Biochemist: This site mixes greasy helical side chains with acids, amides and hydroxyls. How does a nanobody cover the first kind without stranding the polar groups away from water? The target is an antitoxin Xre/MbcA/ParS-like toxin-binding domain-containing protein from Vibrio ishigakensis.

Target: MQSQLDKSIQILSTWGANASQVEAILTSEFIQSELETRTKHIIAIQECLELLFSEQKRRVEFMAKKNKSALFPTKKPLEIISSGSLHDLEEVHAKVRSMVCI

Starting nanobody: QVQLVESGGGLVQPGGSLRLSCAASGSIFSEYYMGWYRQAPGKQRELVAHILPNGVPLYADSVKGRFTISRDNAKNTVYLQMNSLKPEDTAVYYCNEQKPYGGIRGFLSGNAGGSWGQGTQVTVSS

Backbone model:
């Protein structure tokens, strides 16, 4: 759990998350099973991005910058998951994963 | 008992720079989350930056891009490089250390289980 949590925080920071955004997504107020679920989604999103983009710069741009893909037409993916909603995190994960598979 | 000693505060003009240092006693520094907090008169203490044991930094939105936190585990020291200083950065800056509980416990609250330094005054004024 601790190493997965640290890895997830590292991933979020790499995408450009600030401390408030990290707290919203991975608050210490969540019980351990909730944190495990959230860290698995964050790690899996990064794994999908690694399959989609060879350069980290492009993965960061996808997550943190405006993009006009049909899957994320108005909000940056990082902005969506920063709501702190598990549903929003799951939705971003599902959308990114759909881009990997044809 | 862990002791934290801050240094590097002072008076600086807007647009100037300061580098804060926090030396921690003890051989377990590499396991600790280290952070800088600040408190202006009449305001609540707020997070400025945290740095994870592995060197990953996190910043408050108000300082992102201007401040850089770093750590030297060999010297048990954490640093805060503050650039492009503004009058609103005026505050007492406190060093904090805490062991991870859940990895993020106390990031924003300055959690009750952590250790605090005595603080160093930073004043940004023309």
């Amino acid at each position: 759990m601790q190493s997965q949590l640290d890895k997830s925080i590292q991933i979020l920071s790499t995408w450009g998350a600030n401390a408030s955004q990290v707290e919203a997504i991975l608050t210490s107020e969540f019980i351990q099973s909730e944190l495990e679920t959230r860290t698995k989604h964050i790690i899996a999103i990064q794994e999908c991005l690694e399959l989609l983009f060879s350069e980290q710069k492009r993965r960061v741009e996808f997550m943190a910058k405006k993009n006009k893909s049909a899957l994320f037409p108005t909000k940056k993916p990082l902005e969506i998951i920063s709501s702190g909603s598990l549903h929003d995190l799951e939705e971003v994960h599902a959308k990114v994963r759909s881009m990997v598979c044809i | 008992q862990v002791q934290l000693v801050e240094s590097g505060g002072g008076l600086v003009q807007p647009g100037g720079s300061l580098r804060l240092s926090c030396a921690a006693s003890g051989s377990i520094f590499s396991e600790y989350y280290m952070g800088w907090y600040r408190q202006a008169p009449g305001k609540q203490r707020e997070l400025v930056a945290h740095i994870l044991p592995n060197g990953v930094p996190l910043y408050a939105d108000s300082v992102k891009g201007r401040f850089t936190i770093s750590r030297d585990n060999a010297k048990n020291t954490v640093y805060l490089q503050m650039n492009s200083l503004k009058p609103e950065d005026t505050a007492v800056y406190y060093c904090n250390e805490q062991k991870p509980y859940g990895g993020i416990r106390g990031f924003l609250s300055g959690n009750a289980g952590g250790s605090w330094g005595q603080g160093t005054q930073v004043t940004v004024s023309s």

Structural biologist: Every structure and outcome here is a computed prediction, with nothing measured at the bench. Numbering runs sequentially along each chain, without an antibody scheme. Mutated residues are always the nanobody's, and the residues they contact are the target's. Each design is compared with the baseline, the best so far. The starting nanobody has no reliable pose, so its contacts are unknown.

Biochemist: Does F107→Y, in CDR3, retain, exceed or fall short of the starting design's predicted binding?

Structural biologist: It falls short. The pose remains uncertain, so no contact explains the cost of the added hydroxyl.

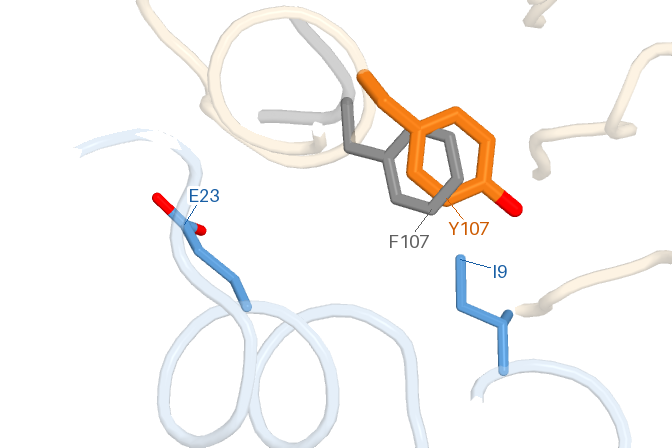
F107→Y near the target's I9 and E23, with the old side chain gray, the new one orange and target residues blue. The close-ups each come from a single predicted structure, whose polar contacts are dashed; some don't hold up in repeat predictions, and the text doesn't count them.

Biochemist: Does F107→Y strengthen predicted binding when joined by N54→R and L58→I in CDR2?

Structural biologist: No, it gets weaker. There is still no dependable pose, and the mutations can't be judged separately.

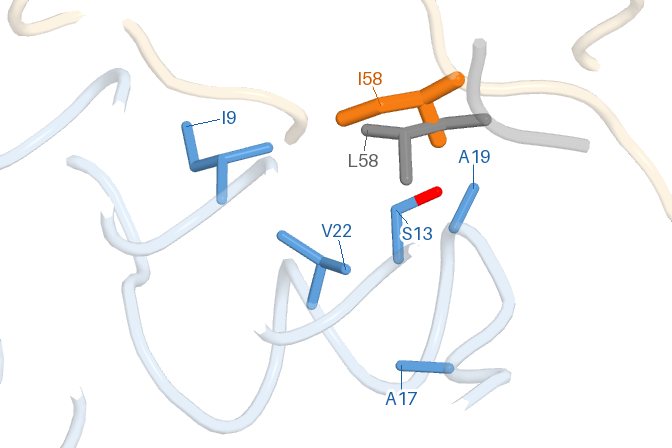
L58→I with the target's I9, S13, A19 and V22.

Biochemist: Do N54→H and V56→T, both in CDR2, leave predicted binding unchanged?

Structural biologist: No, it goes down. The nanobody again fails to settle, leaving no structural explanation.

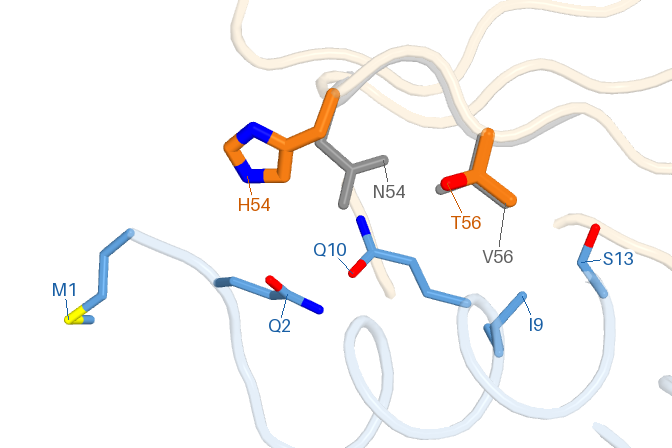
V56→T and N54→H with the target's I9, Q10 and S13.

Biochemist: Are L52→F in CDR2 and P100→G in CDR3 likely to strengthen binding?

Structural biologist: Yes, likely, and this becomes the baseline. A credible pose appears, with F52 against the target's I9, Q10 and S13, and G100 grazing D6. The ring may cover more of the helix, or glycine may release a bend imposed by proline. Neither is isolated.

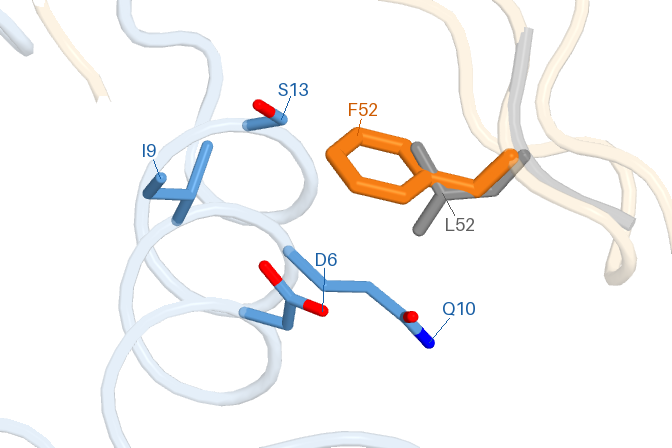
L52→F with the target's D6, I9, Q10 and S13, the old binder overlaid on the new pose.

Biochemist: F52 rests on that helix, L58 on the target's S13 and N18, and CDR3's L108 on E23. How does predicted binding with F52→S, L58→Y and L108→K compare?

Structural biologist: It falls far short, and the pose dissolves. Making several packing residues more polar at once may remove too much hydrophobic contact, even with lysine potentially near an acid.

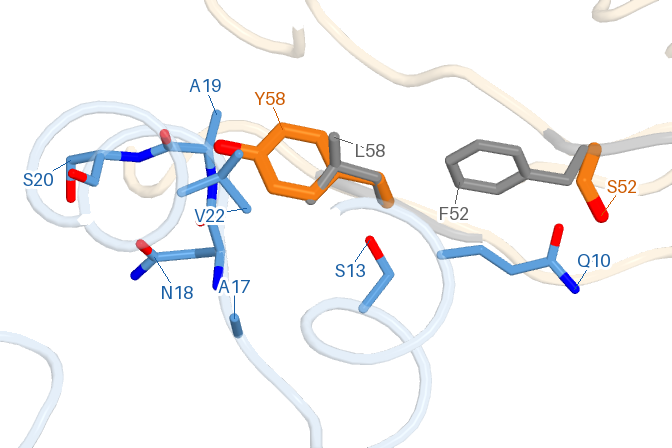
L58→Y and F52→S overlaid on the earlier pose, with the target's Q10, S13, N18 and V22.

Biochemist: In CDR3, R105 hydrogen-bonds to the target's S28 and forms a salt bridge with E29, while L108 lies against E23. Do R105→Y and L108→Y strengthen predicted binding?

Structural biologist: No, it weakens, with no trustworthy pose. Tyrosine can't replace arginine's charge, and a ring might fit poorly at 108.

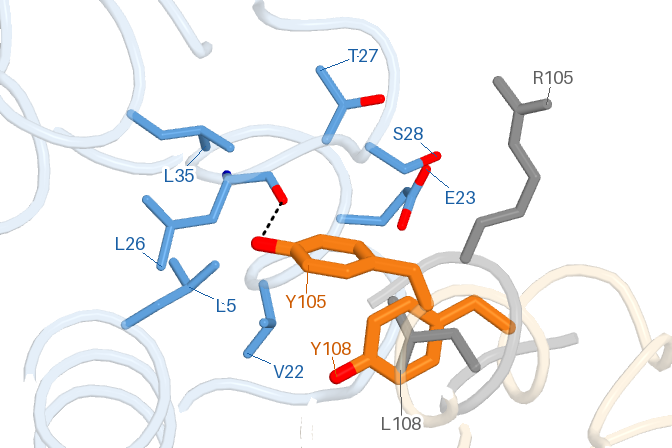
R105→Y and L108→Y with the target's V22, E23, L26 and S28.

Biochemist: CDR1's Y33 brushes the target's Q2 and D6, and CDR2's Y59 makes a backbone-to-backbone hydrogen bond with A19. Do Y33→K and Y59→P leave predicted binding unchanged?

Structural biologist: No, it drops sharply and the pose is lost. Proline has no amide hydrogen and restricts the backbone, so it could break the pairing with A19, though the lysine may contribute.

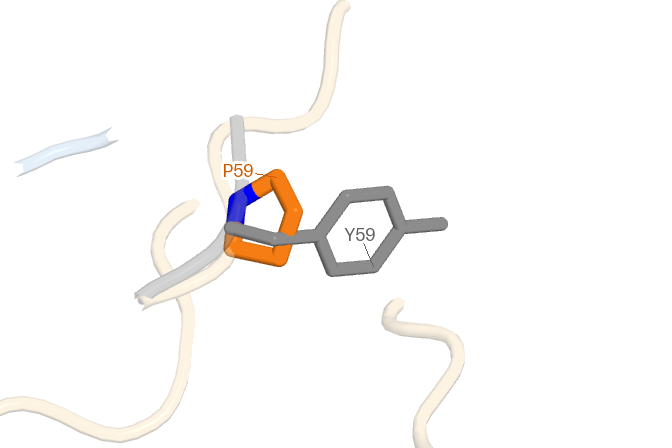
Y59→P, with no target residue close enough to be drawn.

Biochemist: F52 covers the target's I9, Q10 and S13, while N54 only skims Q10. Are F52→Q and N54→H likely to strengthen binding?

Structural biologist: No, probably neutral, so the baseline stays. Q52 packs against Q10 and hydrogen-bonds to it, backbone included. H54 still only skims it, and the nanobody's L58 picks up A19. Polar bonds seem to compensate for the ring's lost packing.

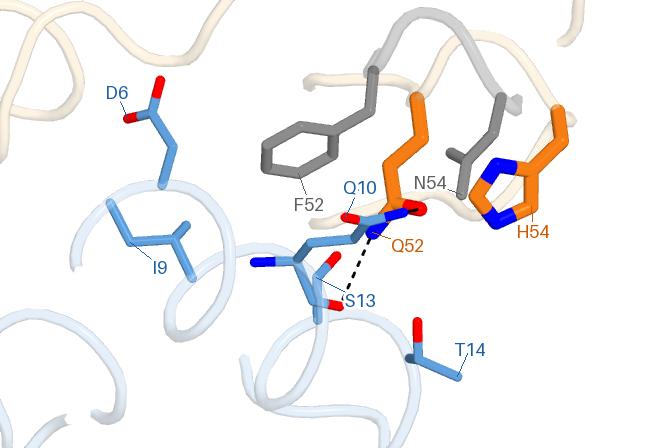
F52→Q and N54→H with the target's I9, Q10 and S13.

Biochemist: L58 sits against the target's S13 and N18. Does L58→W alone match the baseline's predicted binding?

Structural biologist: It falls far short, with no convincing pose. The indole is probably too bulky for the space leucine occupies, which could also apply to the earlier tyrosine.

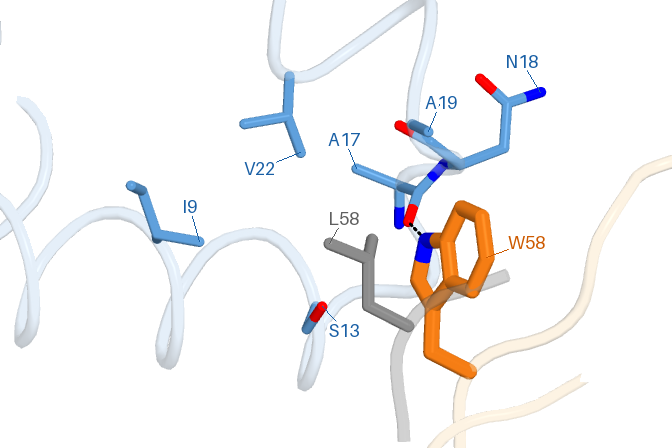
L58→W with the target's S13, N18, A19 and V22.

Biochemist: G103, in CDR3, has no consistent target contact. Does G103→S strengthen predicted binding?

Structural biologist: Yes, greatly, making a new baseline. S103 itself just grazes the target's L5, but the nanobody's Y33 now hydrogen-bonds to Q2 and packs against D6, and its L58 reaches V22. Serine is less flexible than glycine, so I infer that it favors a loop shape that seats the whole nanobody better.

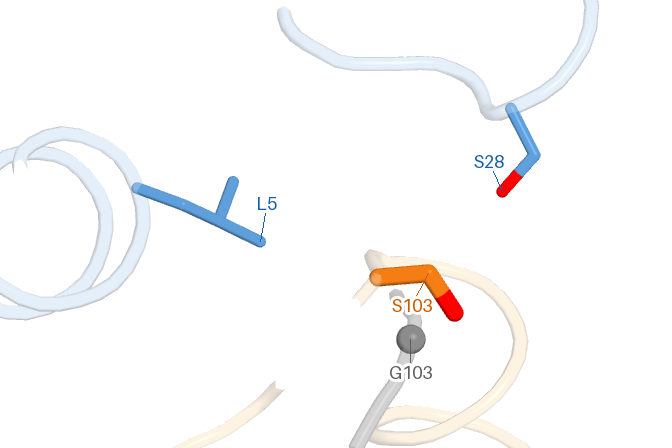
G103→S with the target's L5 and S28.

Biochemist: G100 lightly contacts the target's D6. Does G100→E leave predicted binding unchanged?

Structural biologist: No, it goes down. E100 holds no steady contact. The nanobody's R105 gains a salt bridge with E29, but its Y33 loses the bond to Q2, its L58 leaves V22, and its Y101 loses a backbone bond to D6. Repulsion from D6 is plausible, as is a loop shape that needs glycine.

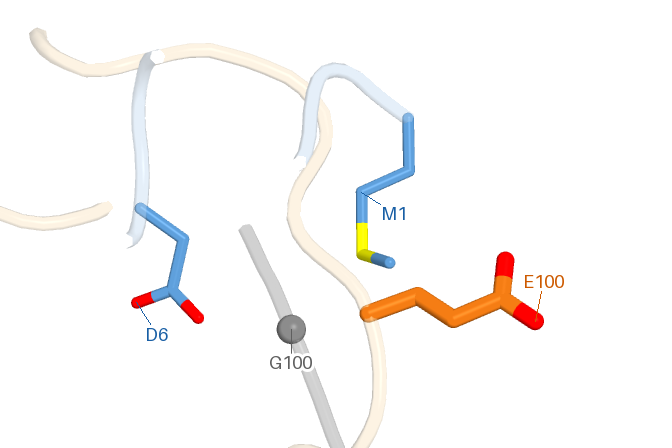
G100→E with the target's M1 and D6.

Biochemist: In CDR3, K99 grazes the target's D6, Y101 packs against D6 and bonds to it through the backbone, and L108 contacts E23. Are K99→S, Y101→I and L108→M likely to strengthen binding?

Structural biologist: Yes, likely, and all three carry forward into the baseline. S99 has no lasting contact. I101 keeps the D6 interactions and adds I9, while M108 spreads across A19, V22 and E23. Broader nonpolar packing may explain the gain, but no mutation earns individual credit.

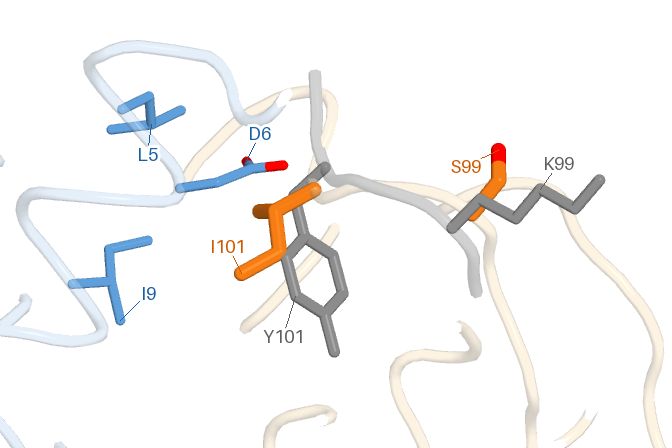
Y101→I and K99→S with the target's L5, D6 and I9.

Biochemist: F52 now lies on the target's I9 and Q10, V56 on S13, and F107 just reaches I9. Where do F52→L, V56→L and F107→A leave predicted binding?

Structural biologist: Far below the baseline, and the pose shifts. L52 moves to D6 and I9, L56 to I9 and Q10, and A107 makes no steady contact. The nanobody's L47 and L58 gain A19, but L58 leaves S13, and its framework D61 loses its hydrogen bonds to S20. Reshaped packing seems to pull the nanobody out of register.

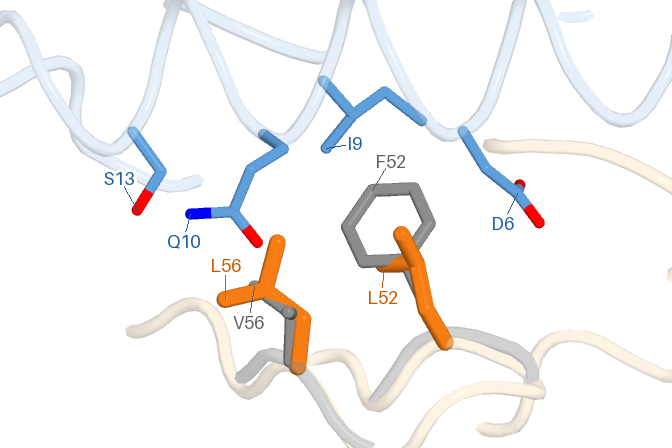
F52→L and V56→L with the target's D6, I9, Q10 and S13, the old binder overlaid on the new pose.

Biochemist: Y33 hydrogen-bonds to the target's Q2 and D6 and packs against D6, while F52 covers I9 and Q10. Do Y33→G and F52→S strengthen predicted binding?

Structural biologist: No, it weakens. G33 loses those contacts and S52 keeps only Q10, although the nanobody's I101 gains L5. Removing both rings probably leaves the helix poorly covered.

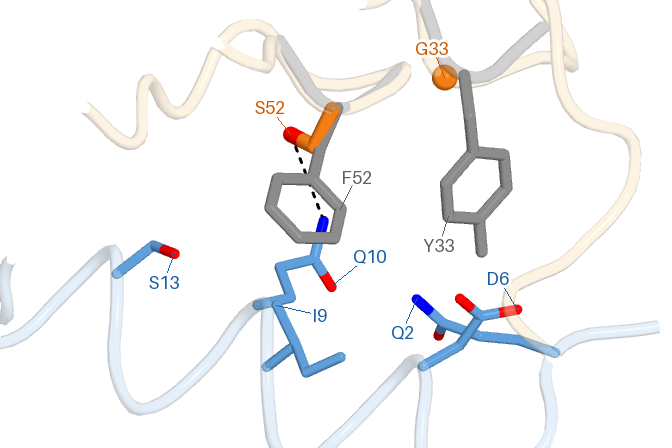
F52→S and Y33→G with the target's Q2, D6, I9 and Q10.

Biochemist: CDR2's N54 and P57 skim the target's Q10 and S13 respectively, and M108 spans A19, V22 and E23. Do N54→H, P57→H and M108→L leave predicted binding unchanged?

Structural biologist: No, it falls steeply, despite a new bond from the nanobody's Y33 to Q10. H54 drifts out of contact, H57 still skims S13, and L108 retains only E23. Leucine may lack methionine's reach, though losing proline's rigidity could matter too.

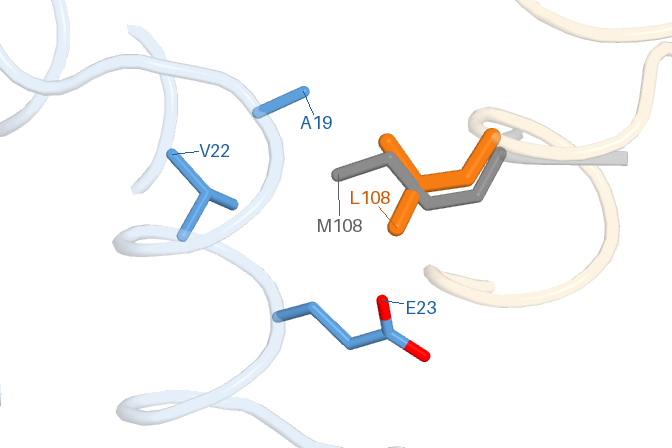
M108→L with the target's A19, V22 and E23.

Biochemist: V56 packs against the target's S13, S103 grazes L5, and F107 grazes I9. Are V56→P, S103→N and F107→L likely to strengthen binding?

Structural biologist: No, they probably weaken it greatly. P56 packs against T14, and both it and P57 make backbone bonds to S13. N103 brushes L5 and S28, and L107 packs against I9. The nanobody's L58 gains A19, and a bond to S28 passes from its R105 to its I104 backbone. These contacts don't explain the drop, though strained loops might.

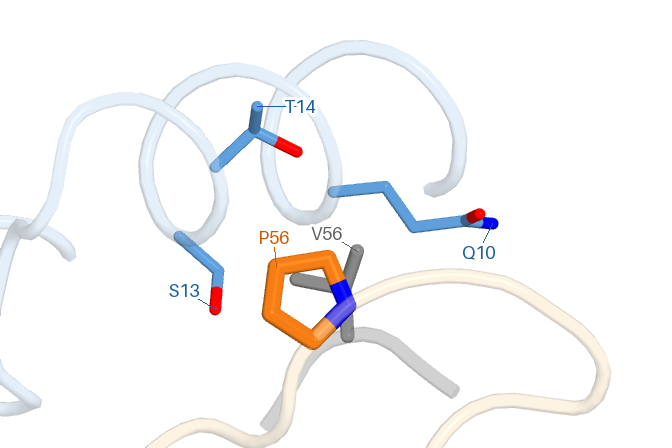
V56→P with the target's Q10, S13 and T14.

Biochemist: CDR3's I104 nestles among the target's L5, I9, E23 and L26. Does I104→E retain the baseline's predicted binding?

Structural biologist: It falls far short. E104 merely brushes S28. The nanobody's Y33 lets go of D6, and its L58 trades V22 for A19. A carboxylate is costly to bury among hydrocarbons, especially beside E23, so the loop probably loses an anchor.

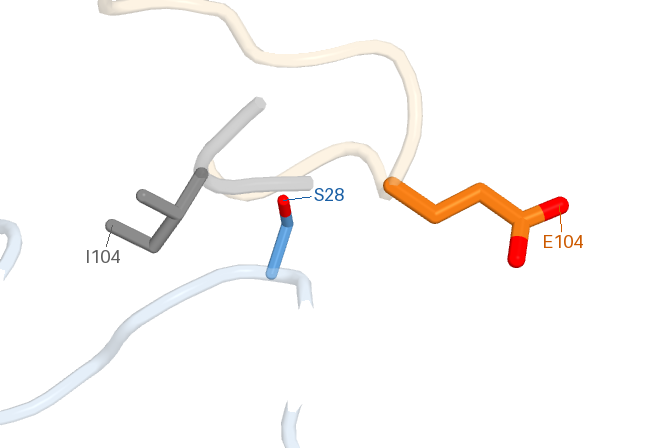
I104→E with the target's S28, the old binder overlaid on the new pose.

Biochemist: S103 only grazes the target's L5. Does S103→G strengthen predicted binding?

Structural biologist: No, it gets much weaker. G103 brushes Q2, the nanobody's I104 slips off L5 and L26 toward S28, and its L58 loses V22. This mirrors the earlier gain and suggests that serine helps position the neighboring isoleucine.

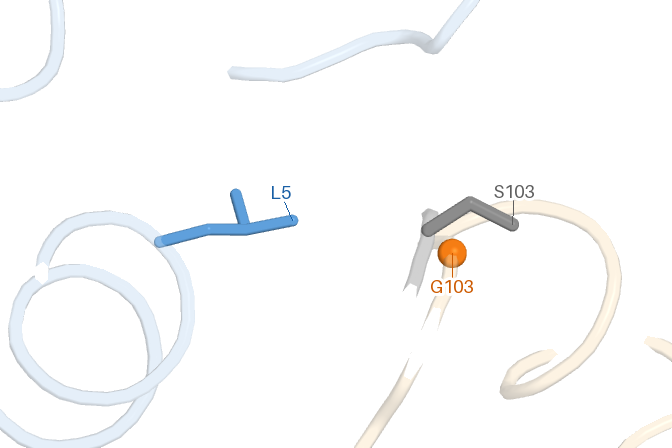
S103→G with the target's L5.

Biochemist: Which design comes out best overall?

Structural biologist: The one carrying L52→F, K99→S, P100→G, Y101→I, G103→S and L108→M. It has a confident modelled interface and far better predicted binding than the start.

Final nanobody: QVQLVESGGGLVQPGGSLRLSCAASGSIFSEYYMGWYRQAPGKQRELVAHIFPNGVPLYADSVKGRFTISRDNAKNTVYLQMNSLKPEDTAVYYCNEQSGIGSIRGFMSGNAGGSWGQGTQVTVSS

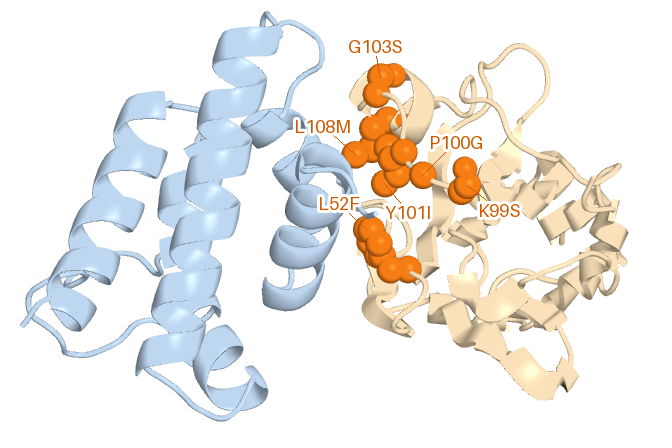
The final complex, with the target pale blue, the nanobody pale orange and side chains that differ from the start as orange spheres.

Biochemist: So what does this target want from a binder?

Structural biologist: The predictions favor aliphatic side chains over its greasy patches: I104 among the target's L5, I9 and L26, I101 on I9, M108 across A19 and V22, and L58 reaching V22. At nanobody position 52, phenylalanine covers the helix, though glutamine did about as well alongside H54.

Around that core they favor hydrogen-bonding partners: the nanobody's Y33 for the target's Q2 and D6, R105 for S28, the Y59 backbone for A19, and framework D61 for N18 and S20, with K64 reaching the G16 backbone. Within CDR3, they prefer glycine to glutamate at 100 and serine to glycine at 103, although neither preferred residue touches much.

The clearest things to avoid in the nanobody are glutamate at 100 or 104, tryptophan at 58 and glycine at 103. Proline at 59 and stripping the rings from 33 and 52 also look unfavorable, but that evidence comes only from combined mutations.